Q: What is the target, and where does the binder sit?

A: The target is a nucleotidyltransferase, and the binder, a nanobody, sits against a mostly helical patch of it. All structures and outcomes here are computed predictions, not measurements.

Q: Here is the target sequence: MSRDYRLYLEDIQISCRKLLRYAENLDFDLFASDEVFHDAVVYNLVVLGEAAKQVPPHIRKRYPEVQWRKIAGLRDISVHRYFSLDEEIIWDILQNEVRPLLDKLDQIMDEEEND

And the starting nanobody: EVQLVESGGGVVQPGRSLRLSCAASGFTFSKYFMHWVRQAPGKGLEWIGNIDDEGDTFYNPSLKSLVTISRDDSTNTLYLQMNSLRAEDTAIYYCARDGPGSTNYYGLPEDDASWGKGTLVTVSS

Structure prediction before any mutation:
């Protein structure tokens, strides 16, 4: 049971890598106008947030440099789409949060492998 | 029971700064996510940002260079600092309390949130 948490960490890494790949080919106007890219980004953010919710508390406490609660909050981002904030919020996350998170997760996974 | 009272609004010239306060009572302030939201005349609600029970903030990206949210748990007070005010910042400004353990970092408070009555800020030359 406790070793299964690594699958959730890997899911976070996979979603981060997909998001970074999508971001390489986007500017804000294309992101906001292309429903397929928009839906793919939102899906991966939801997956990322759900995976973060599944990481056990003792792992979250071991790595407090990760903003686990904010990441888990991505699970709910789509429920607030009735206000036009979603595109700017998602874009800000893509531009500023995904790479730093992936770097932290890579370090965590290296530490957990050497344990 | 739950009460949120905003203050500090008024008429202010463009380019000036303004700090709004929200006095909270009727609950354990330190355990709750708090939000600032505004509504310009004839417009919908615009989320400004929030501050969680640990003091971490997240802002509407379009406003984050202009605003700062802080809290003082010893006085049960939420603050909104606004800089370089423009005419489009004219609005009623509300504070709102979200629930404990909320994951609602990225937009308006949940439907069961408690809201203040608001304070009007008018930016006019």
């Amino acid at each position: 049971m406790s070793r299964d948490y690594r699958l959730y960490l890997e899911d976070i890494q996979i979603s981060c890598r997909k998001l970074l790949r999508y971001a390489e080919n986007l500017d804000f106007d294309l992101f906001a106008s292309d429903e397929v890219f928009h839906d793919a980004v939102v899906y991966n953010l939801v997956v990322l947030g759900e995976a973060a919710k599944q990481v056990p508390p003792h792992i979250r406490k071991r790595y407090p440099e990760v903003q686990w609660r904010k990441i888990a909050g991505l699970r709910d981002i789509s429920v607030h789409r009735y206000f036009s904030l979603d595109e700017e919020i998602i874009w800000d996350i893509l531009q500023n949060e995904v790479r730093p998170l992936l770097d932290k997760l890579d370090q965590i996974m290296d530490e957990e492998e050497n344990d | 029971e739950v009460q949120l009272v905003e203050s500090g609004g008024g008429v202010v010239q463009p380019g000036r700064s303004l700090r709004l306060s929200c006095a909270a009572s009727g609950f354990t302030f330190s355990k709750y996510f708090m939000h600032w939201v505004r509504q310009a005349p004839g417009k919908g609600l615009e989320w400004i940002g929030n501050i969680d029970d640990e003091g971490d903030t997240f802002y509407n990206p379009s406003l984050k260079s202009l605003v700062t949210i802080s809290r003082d748990d010893s006085t049960n007070t939420l603050y909104l600092q606004m800089n370089s005010l423009r005419a489009e910042d004219t609005a009623i400004y509300y504070c709102a309390r979200d629930g404990p353990g909320s994951t609602n970092y990225y937009g308006l408070p949940e439907d069961d949130a408690s809201w203040g009555k608001g304070t009007l800020v008018t930016v006019s030359s």

How do they meet?

A: Numbering runs sequentially along each chain, without an antibody scheme. The binder's Asp53 and Glu54 pair with target Arg69, and its Lys64 with target Asp92. Its Trp47, Phe58, Pro61 and Tyr106 gather around target Ile89. Each mutant is made from, and compared with, the best design so far, called the parent.

Q: What does Glu54Ala do in CDR2?

A: It ranks about the same, so the parent stays. Alanine gives up the salt bridge to target Arg69 and makes no lasting contact. That bridge seems dispensable, perhaps because binder Asp53 also pairs with the arginine.

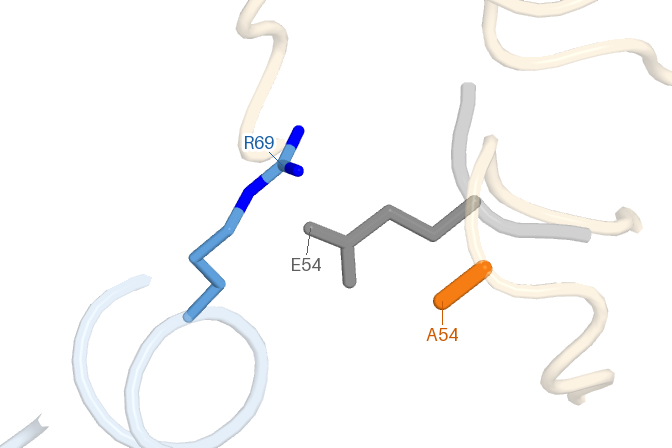
Glu54Ala beside target Arg69, with the old side chain gray, the new one orange and target residues blue. These views use one predicted model apiece and draw its polar contacts as dashes; the text follows the consensus of the predictions, so the two can differ.

Q: And Phe33Tyr/Asn104Thr?

A: This mutant ranks worse. In the parent, Phe33 in CDR1 only grazes target Arg69, and Asn104 in CDR3 has no steady partner. The mutant cannot be placed reliably, and those sparse contacts do not explain why.

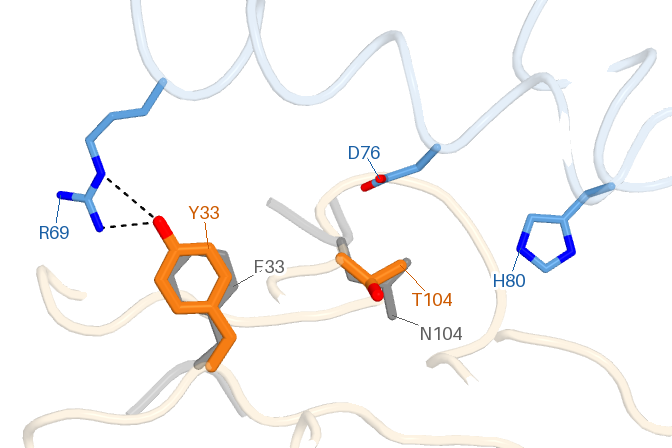
Phe33Tyr/Asn104Thr with target Arg69, Asp76 and His80.

Q: How does Phe33Leu/Thr103Tyr fare?

A: It is expected to hurt. Thr103 in CDR3 hydrogen-bonds to target Asp76, and the mutant's position is uncertain. A bulky ring may fit poorly in place of threonine, but its effect cannot be separated from that of Leu33.

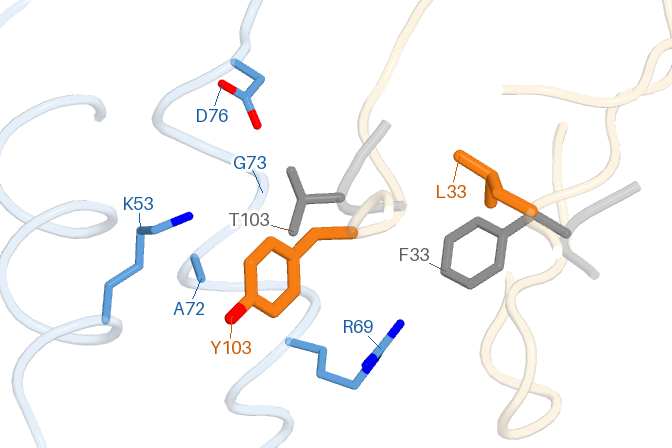
Phe33Leu/Thr103Tyr near target Arg69, Gly73 and Asp76.

Q: What about Asp53Gln/Asn104Leu?

A: The modelled interface deteriorates sharply, leaving no dependable arrangement. Glutamine lacks the charge behind Asp53's salt bridge to target Arg69, while leucine puts a greasy group at a position with no regular contact. Losing the bridge is a plausible cause, though either mutation could contribute.

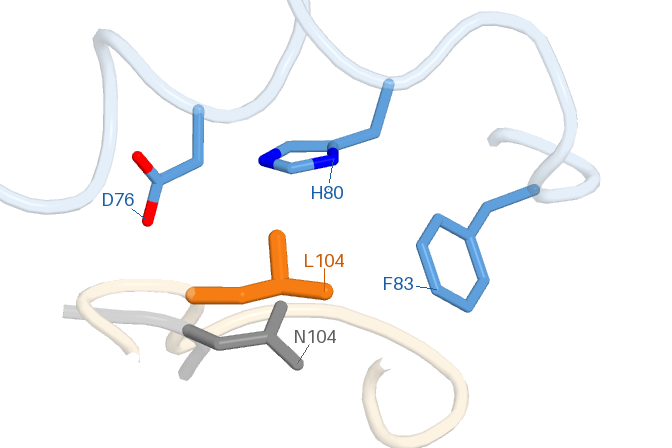
Asn104Leu with target Asp76, His80 and Phe83.

Q: What happens with Phe33Tyr/Tyr105Phe/Tyr106Leu?

A: It ranks far worse, with no trustworthy placement. In the parent's CDR3, Tyr105 rests against target Arg69 and Lys70. Tyr106 nestles among target Lys70, Gly73, Leu74, Ile77, Ile89 and Ile93 and hydrogen-bonds to the Lys70 backbone. Leucine offers neither the ring nor the hydroxyl, making it the likeliest culprit of the three.

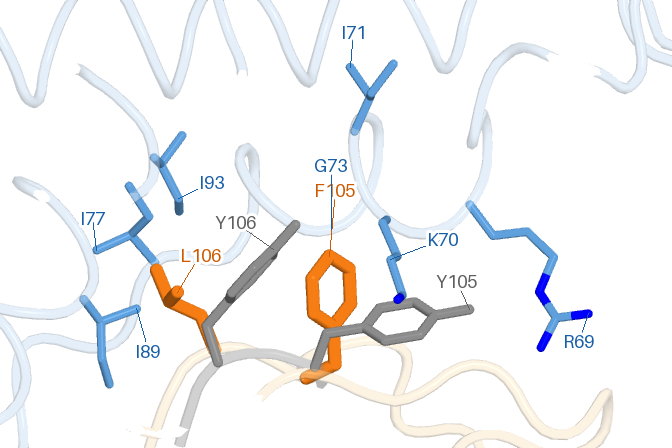
Tyr105Phe/Tyr106Leu among target Arg69, Lys70, Ile77, Ile89 and Ile93.

Q: And Thr103Asp/Asp112Asn, both in CDR3?

A: The ranking is essentially unchanged, and the parent stays. Asp103 trades the hydrogen bond to target Asp76 for a like charge nearby, and binder Tyr106 loses its packing against target Lys70. Binder position 112 has no steady contact in either form. The apparent repulsion costs surprisingly little.

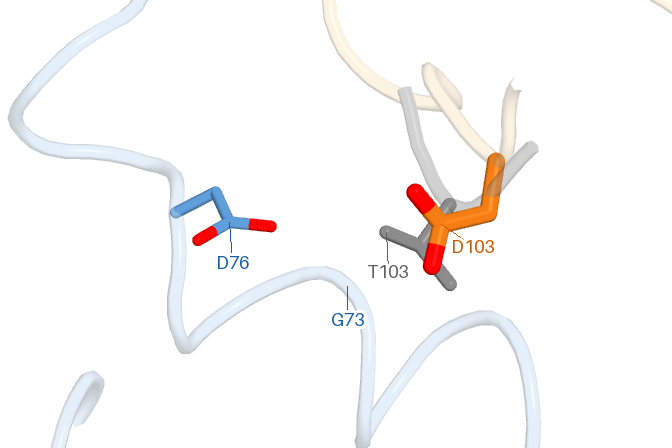
Thr103Asp beside target Gly73 and Asp76.

Q: What does Thr103Asp do alone?

A: It also ranks level with the parent and is not kept. Asp103 again lies near target Asp76, but here it forms a salt bridge with target Lys53. Attraction and repulsion may roughly cancel, although the previous mutant holds level without that bridge.

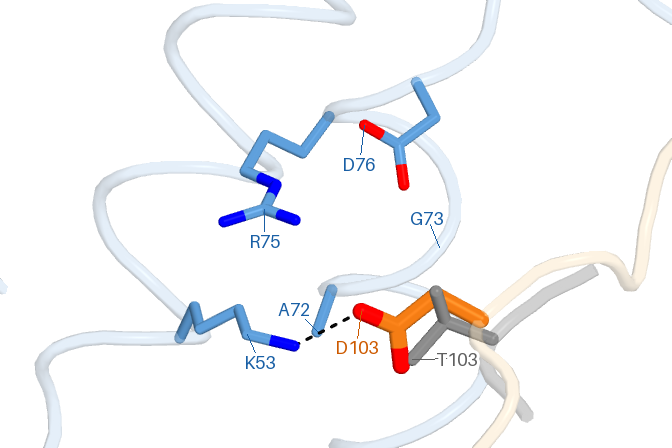
Thr103Asp with target Lys53, Arg75 and Asp76.

Q: How about Phe58Arg in CDR2?

A: That is expected to hurt badly. Phe58 lies against target Ile89, and with arginine the complex has no reliable geometry. A flexible, charged side chain is probably a poor substitute for a ring on this hydrophobic surface, even with acidic target residues in the area.

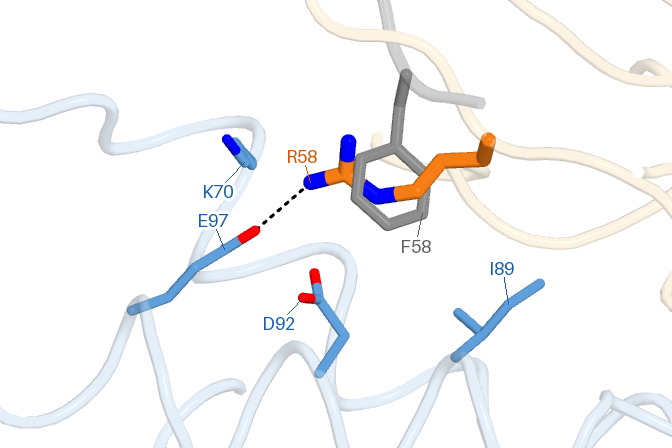
Phe58Arg with target Lys70, Ile89, Asp92 and Glu97.

Q: What comes of Glu54Gln/Tyr105Phe?

A: It makes little difference, so the parent remains. Gln54 loses the bridge to target Arg69, and framework Trp47 loses contact with target Leu85. Phe105 still leans on target Arg69 and Lys70, suggesting that the ring does the work there and the hydroxyl is optional.

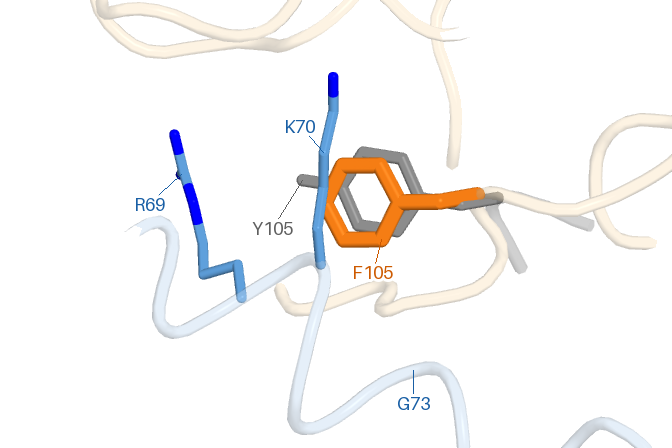
Tyr105Phe beside target Arg69, Lys70 and Gly73.

Q: And Tyr106His?

A: It ranks far worse, and this single mutation isolates the position. No convincing placement emerges. Histidine is smaller and more polar, so it probably cannot both fill the hydrophobic space by target Leu74, Ile89 and Ile93 and reach the target's Lys70 backbone.

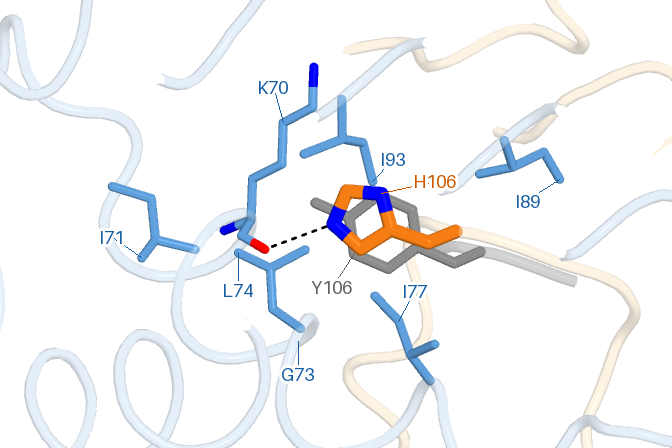
Tyr106His among target Lys70, Leu74, Ile77, Ile89 and Ile93.

Q: What about Asp52Tyr/Tyr106Lys?

A: The modelled interface deteriorates greatly, and the binder's position becomes unclear. Asp52 in CDR2 only brushes target Arg69, and tyrosine adds bulk there. Lys106 would bring a charge into the largely nonpolar pocket that Tyr106 occupies, which is probably costly, though the two effects are not separated.

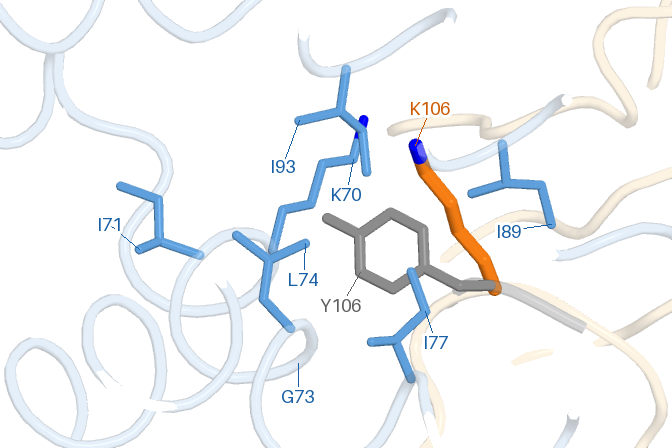
Tyr106Lys laid onto the parent's pose, with target Lys70, Leu74, Ile89 and Ile93.

Q: How does Thr103Trp rank?

A: Worse than the parent. Threonine's hydroxyl, which bonds to target Asp76, is gone, and the new contacts cannot be trusted. Since aspartate also loses that bond yet is tolerated, bulk is the likelier problem, consistent with the earlier mutant carrying Tyr103.

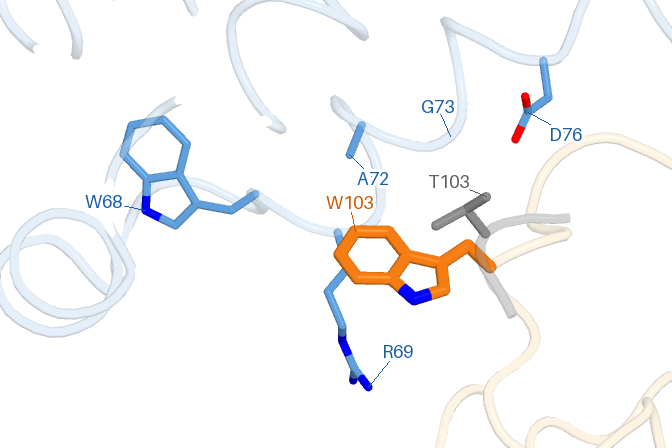
Thr103Trp near target Trp68, Arg69, Gly73 and Asp76.

Q: What does Phe58Tyr do?

A: It ranks better and becomes the parent. The ring keeps its contact with target Ile89, while the added hydroxyl hydrogen-bonds to target Asp92. Tyrosine seems to suit this boundary between a hydrophobic patch and an acidic side chain, gaining a polar partner without sacrificing packing.

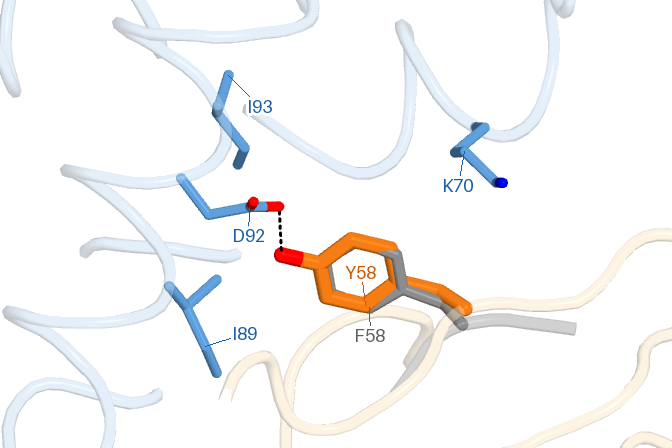
Phe58Tyr with target Lys70, Ile89, Asp92 and Ile93.

Q: And Asp53Arg/Tyr106Val on that parent?

A: This pair is expected to hurt severely, and it yields no credible arrangement. Arg53 would face target Arg69 with a like charge where there was a salt bridge. Valine is probably too short for Tyr106's pocket, and its side chain cannot bond to the backbone of target Lys70. Either could explain the drop.

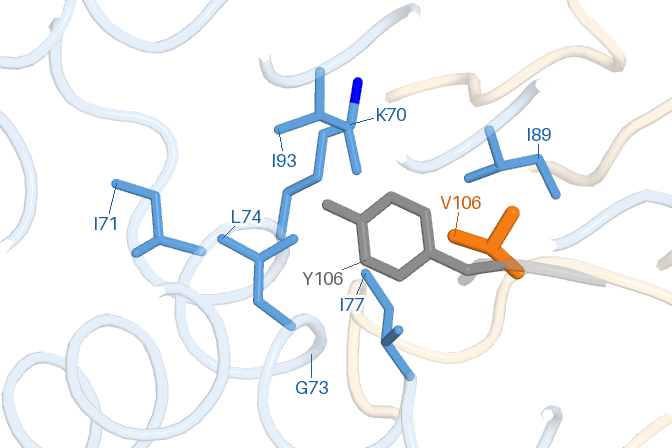
Tyr106Val laid onto the parent's pose, with target Lys70, Gly73, Leu74, Ile89 and Ile93.

Q: What happens with Tyr58Leu?

A: The modelled interface deteriorates, so Tyr58 stays. Leucine merely skims target Lys70, losing both the packing against target Ile89 and the hydrogen bond to target Asp92. Framework Lys64 also loses its bridge to that aspartate. Hydrophobic character alone appears insufficient here without the ring's reach and shape.

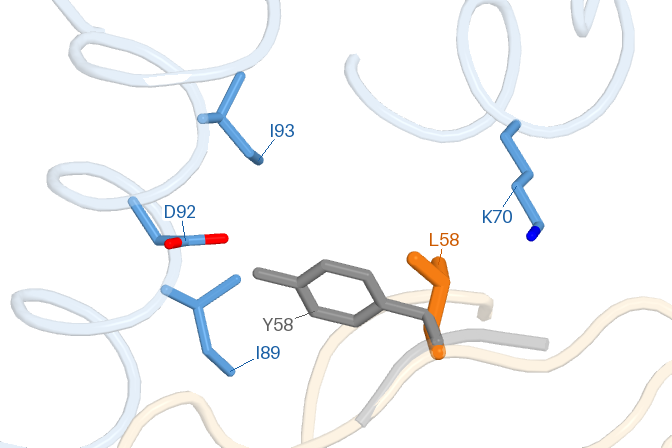
Tyr58Leu with target Lys70, Ile89, Asp92 and Ile93.

Q: Where does Phe33Trp/Thr57Gln/Tyr106Ile land?

A: It ranks far worse, and how it would sit on the target is uncertain. In the parent, Phe33 has only glancing contact with target Arg69. Thr57 in CDR2 bonds to target Lys70 through its backbone, which glutamine could in principle preserve. Isoleucine is hydrophobic but lacks Tyr106's flat ring and hydroxyl, so it is the main suspect, although the larger side chains at the other two positions may add to the cost.

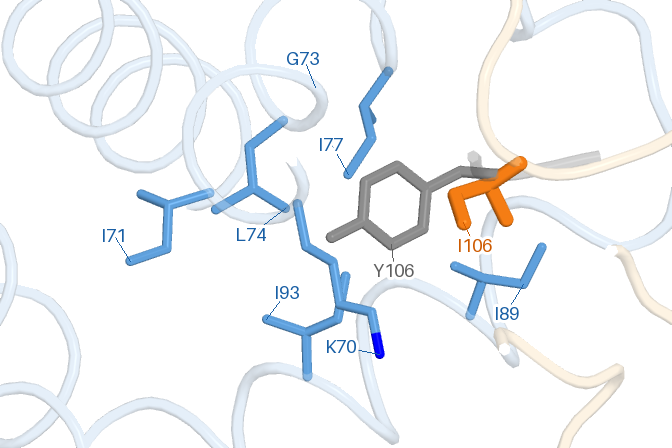
Tyr106Ile laid onto the parent's pose, with target Lys70, Gly73, Leu74, Ile89 and Ile93.

Q: How about Phe33Leu/Asp98Ala/Pro100Glu?

A: It ranks far better, and all three mutations carry forward. Their own contacts do not explain it: Leu33 grazes target Arg69 as phenylalanine does, and CDR3 positions 98 and 100 have no steady target partner before or after. Elsewhere, binder Asp56 gains a hydrogen bond and packing with target Gln67, and Tyr58 now meets target Lys70. The loops may settle differently, but no single mutation can take the credit.

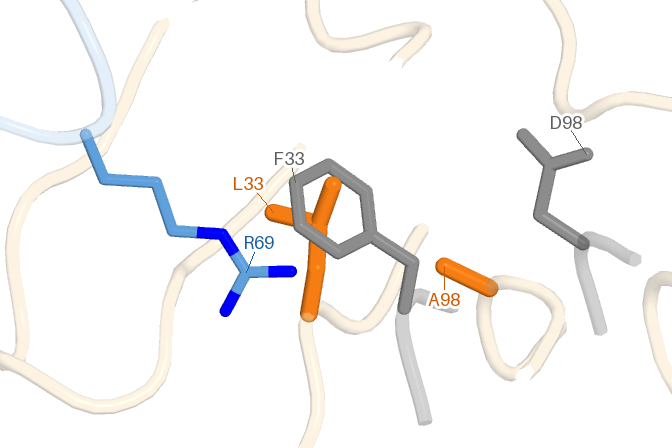
Phe33Leu/Asp98Ala with target Arg69.

Q: What does Thr103Asp/Asp112Asn do on this parent?

A: The modelled interface improves, and this mutant becomes the parent. Asp103 exchanges threonine's hydrogen bond to target Asp76 for a salt bridge with target Arg69, while position 112 still has no regular partner. Binder Glu54 gains a hydrogen bond to the backbone of target Trp68, and Tyr58 adds packing against target Ile93. The same pair is neutral on the starting design, so the intervening mutations may position the aspartate to reach the arginine. A contribution from Asn112 cannot be excluded.

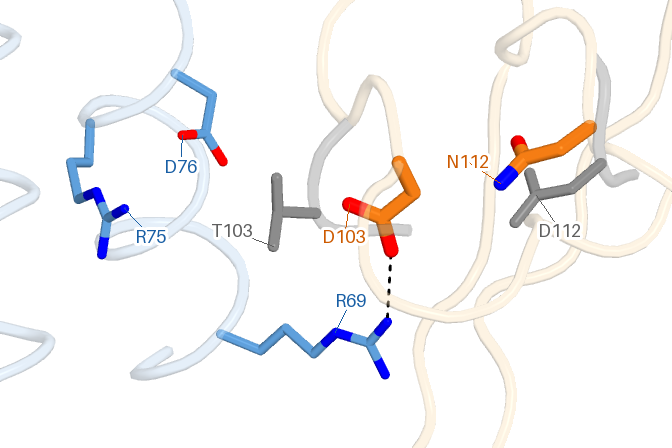
Thr103Asp/Asp112Asn with target Arg69, Arg75 and Asp76.

Q: And Tyr58Val/Tyr106Phe?

A: It is expected to hurt greatly, with no reliable placement, so the parent stays. Valine removes the ring that lies against target Lys70, Ile89 and Ile93, along with the hydrogen bond to target Asp92. Phe106 keeps a ring but lacks the hydroxyl that bonds to the target's Lys70 backbone. Since leucine at position 58 already hurts on its own, this pair does not reveal how much the Tyr106 hydroxyl matters.

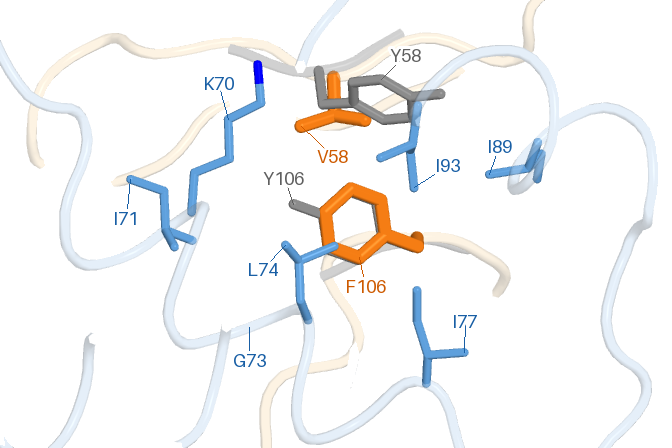
Tyr58Val/Tyr106Phe among target Lys70, Gly73, Leu74, Ile89 and Ile93.

Q: Which design is best overall?

A: The one carrying Phe33Leu/Phe58Tyr/Asp98Ala/Pro100Glu/Thr103Asp/Asp112Asn. It ranks far better than the start, and its interface is predicted with confidence. Its sequence is: EVQLVESGGGVVQPGRSLRLSCAASGFTFSKYLMHWVRQAPGKGLEWIGNIDDEGDTYYNPSLKSLVTISRDDSTNTLYLQMNSLRAEDTAIYYCARAGEGSDNYYGLPEDNASWGKGTLVTVSS

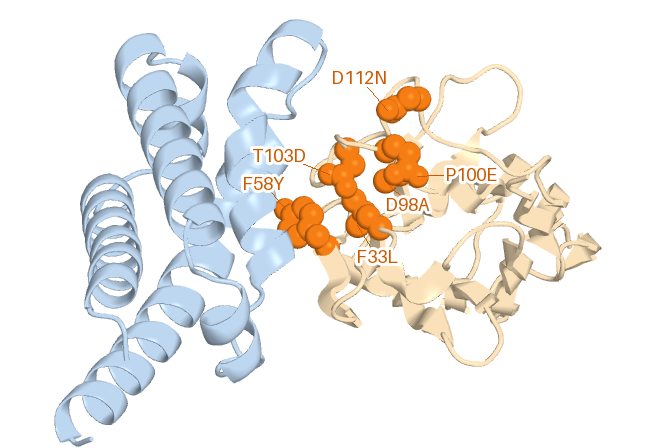
The whole final complex, with the target pale blue, the binder pale orange and side chains that differ from the start as orange spheres.

Q: So what does this target want from a binder?

A: The predictions favor two tyrosines on the hydrophobic patch around target Ile89 and Ile93. Binder Tyr106 fills the pocket by target Gly73 and Leu74 and bonds to the Lys70 backbone, and every mutant replacing it ranks far worse, though only histidine is tested alone. Binder Tyr58 combines ring packing with a hydrogen bond to target Asp92, which framework Lys64 also pairs with.

Around target Arg69, they favor acidic side chains at binder positions 53 and 103, the latter helping only alongside the other retained mutations. Either tyrosine or phenylalanine appears to serve at 105, and the charge at 54 looks optional in the starting design. Leu33, Ala98 and Glu100 are favored as a group despite little direct contact.

The changes to avoid, by these predictions, are replacing Tyr106, putting an aliphatic or positively charged side chain at 58, adding a bulky ring at 103 and, less certainly, removing the negative charge at 53.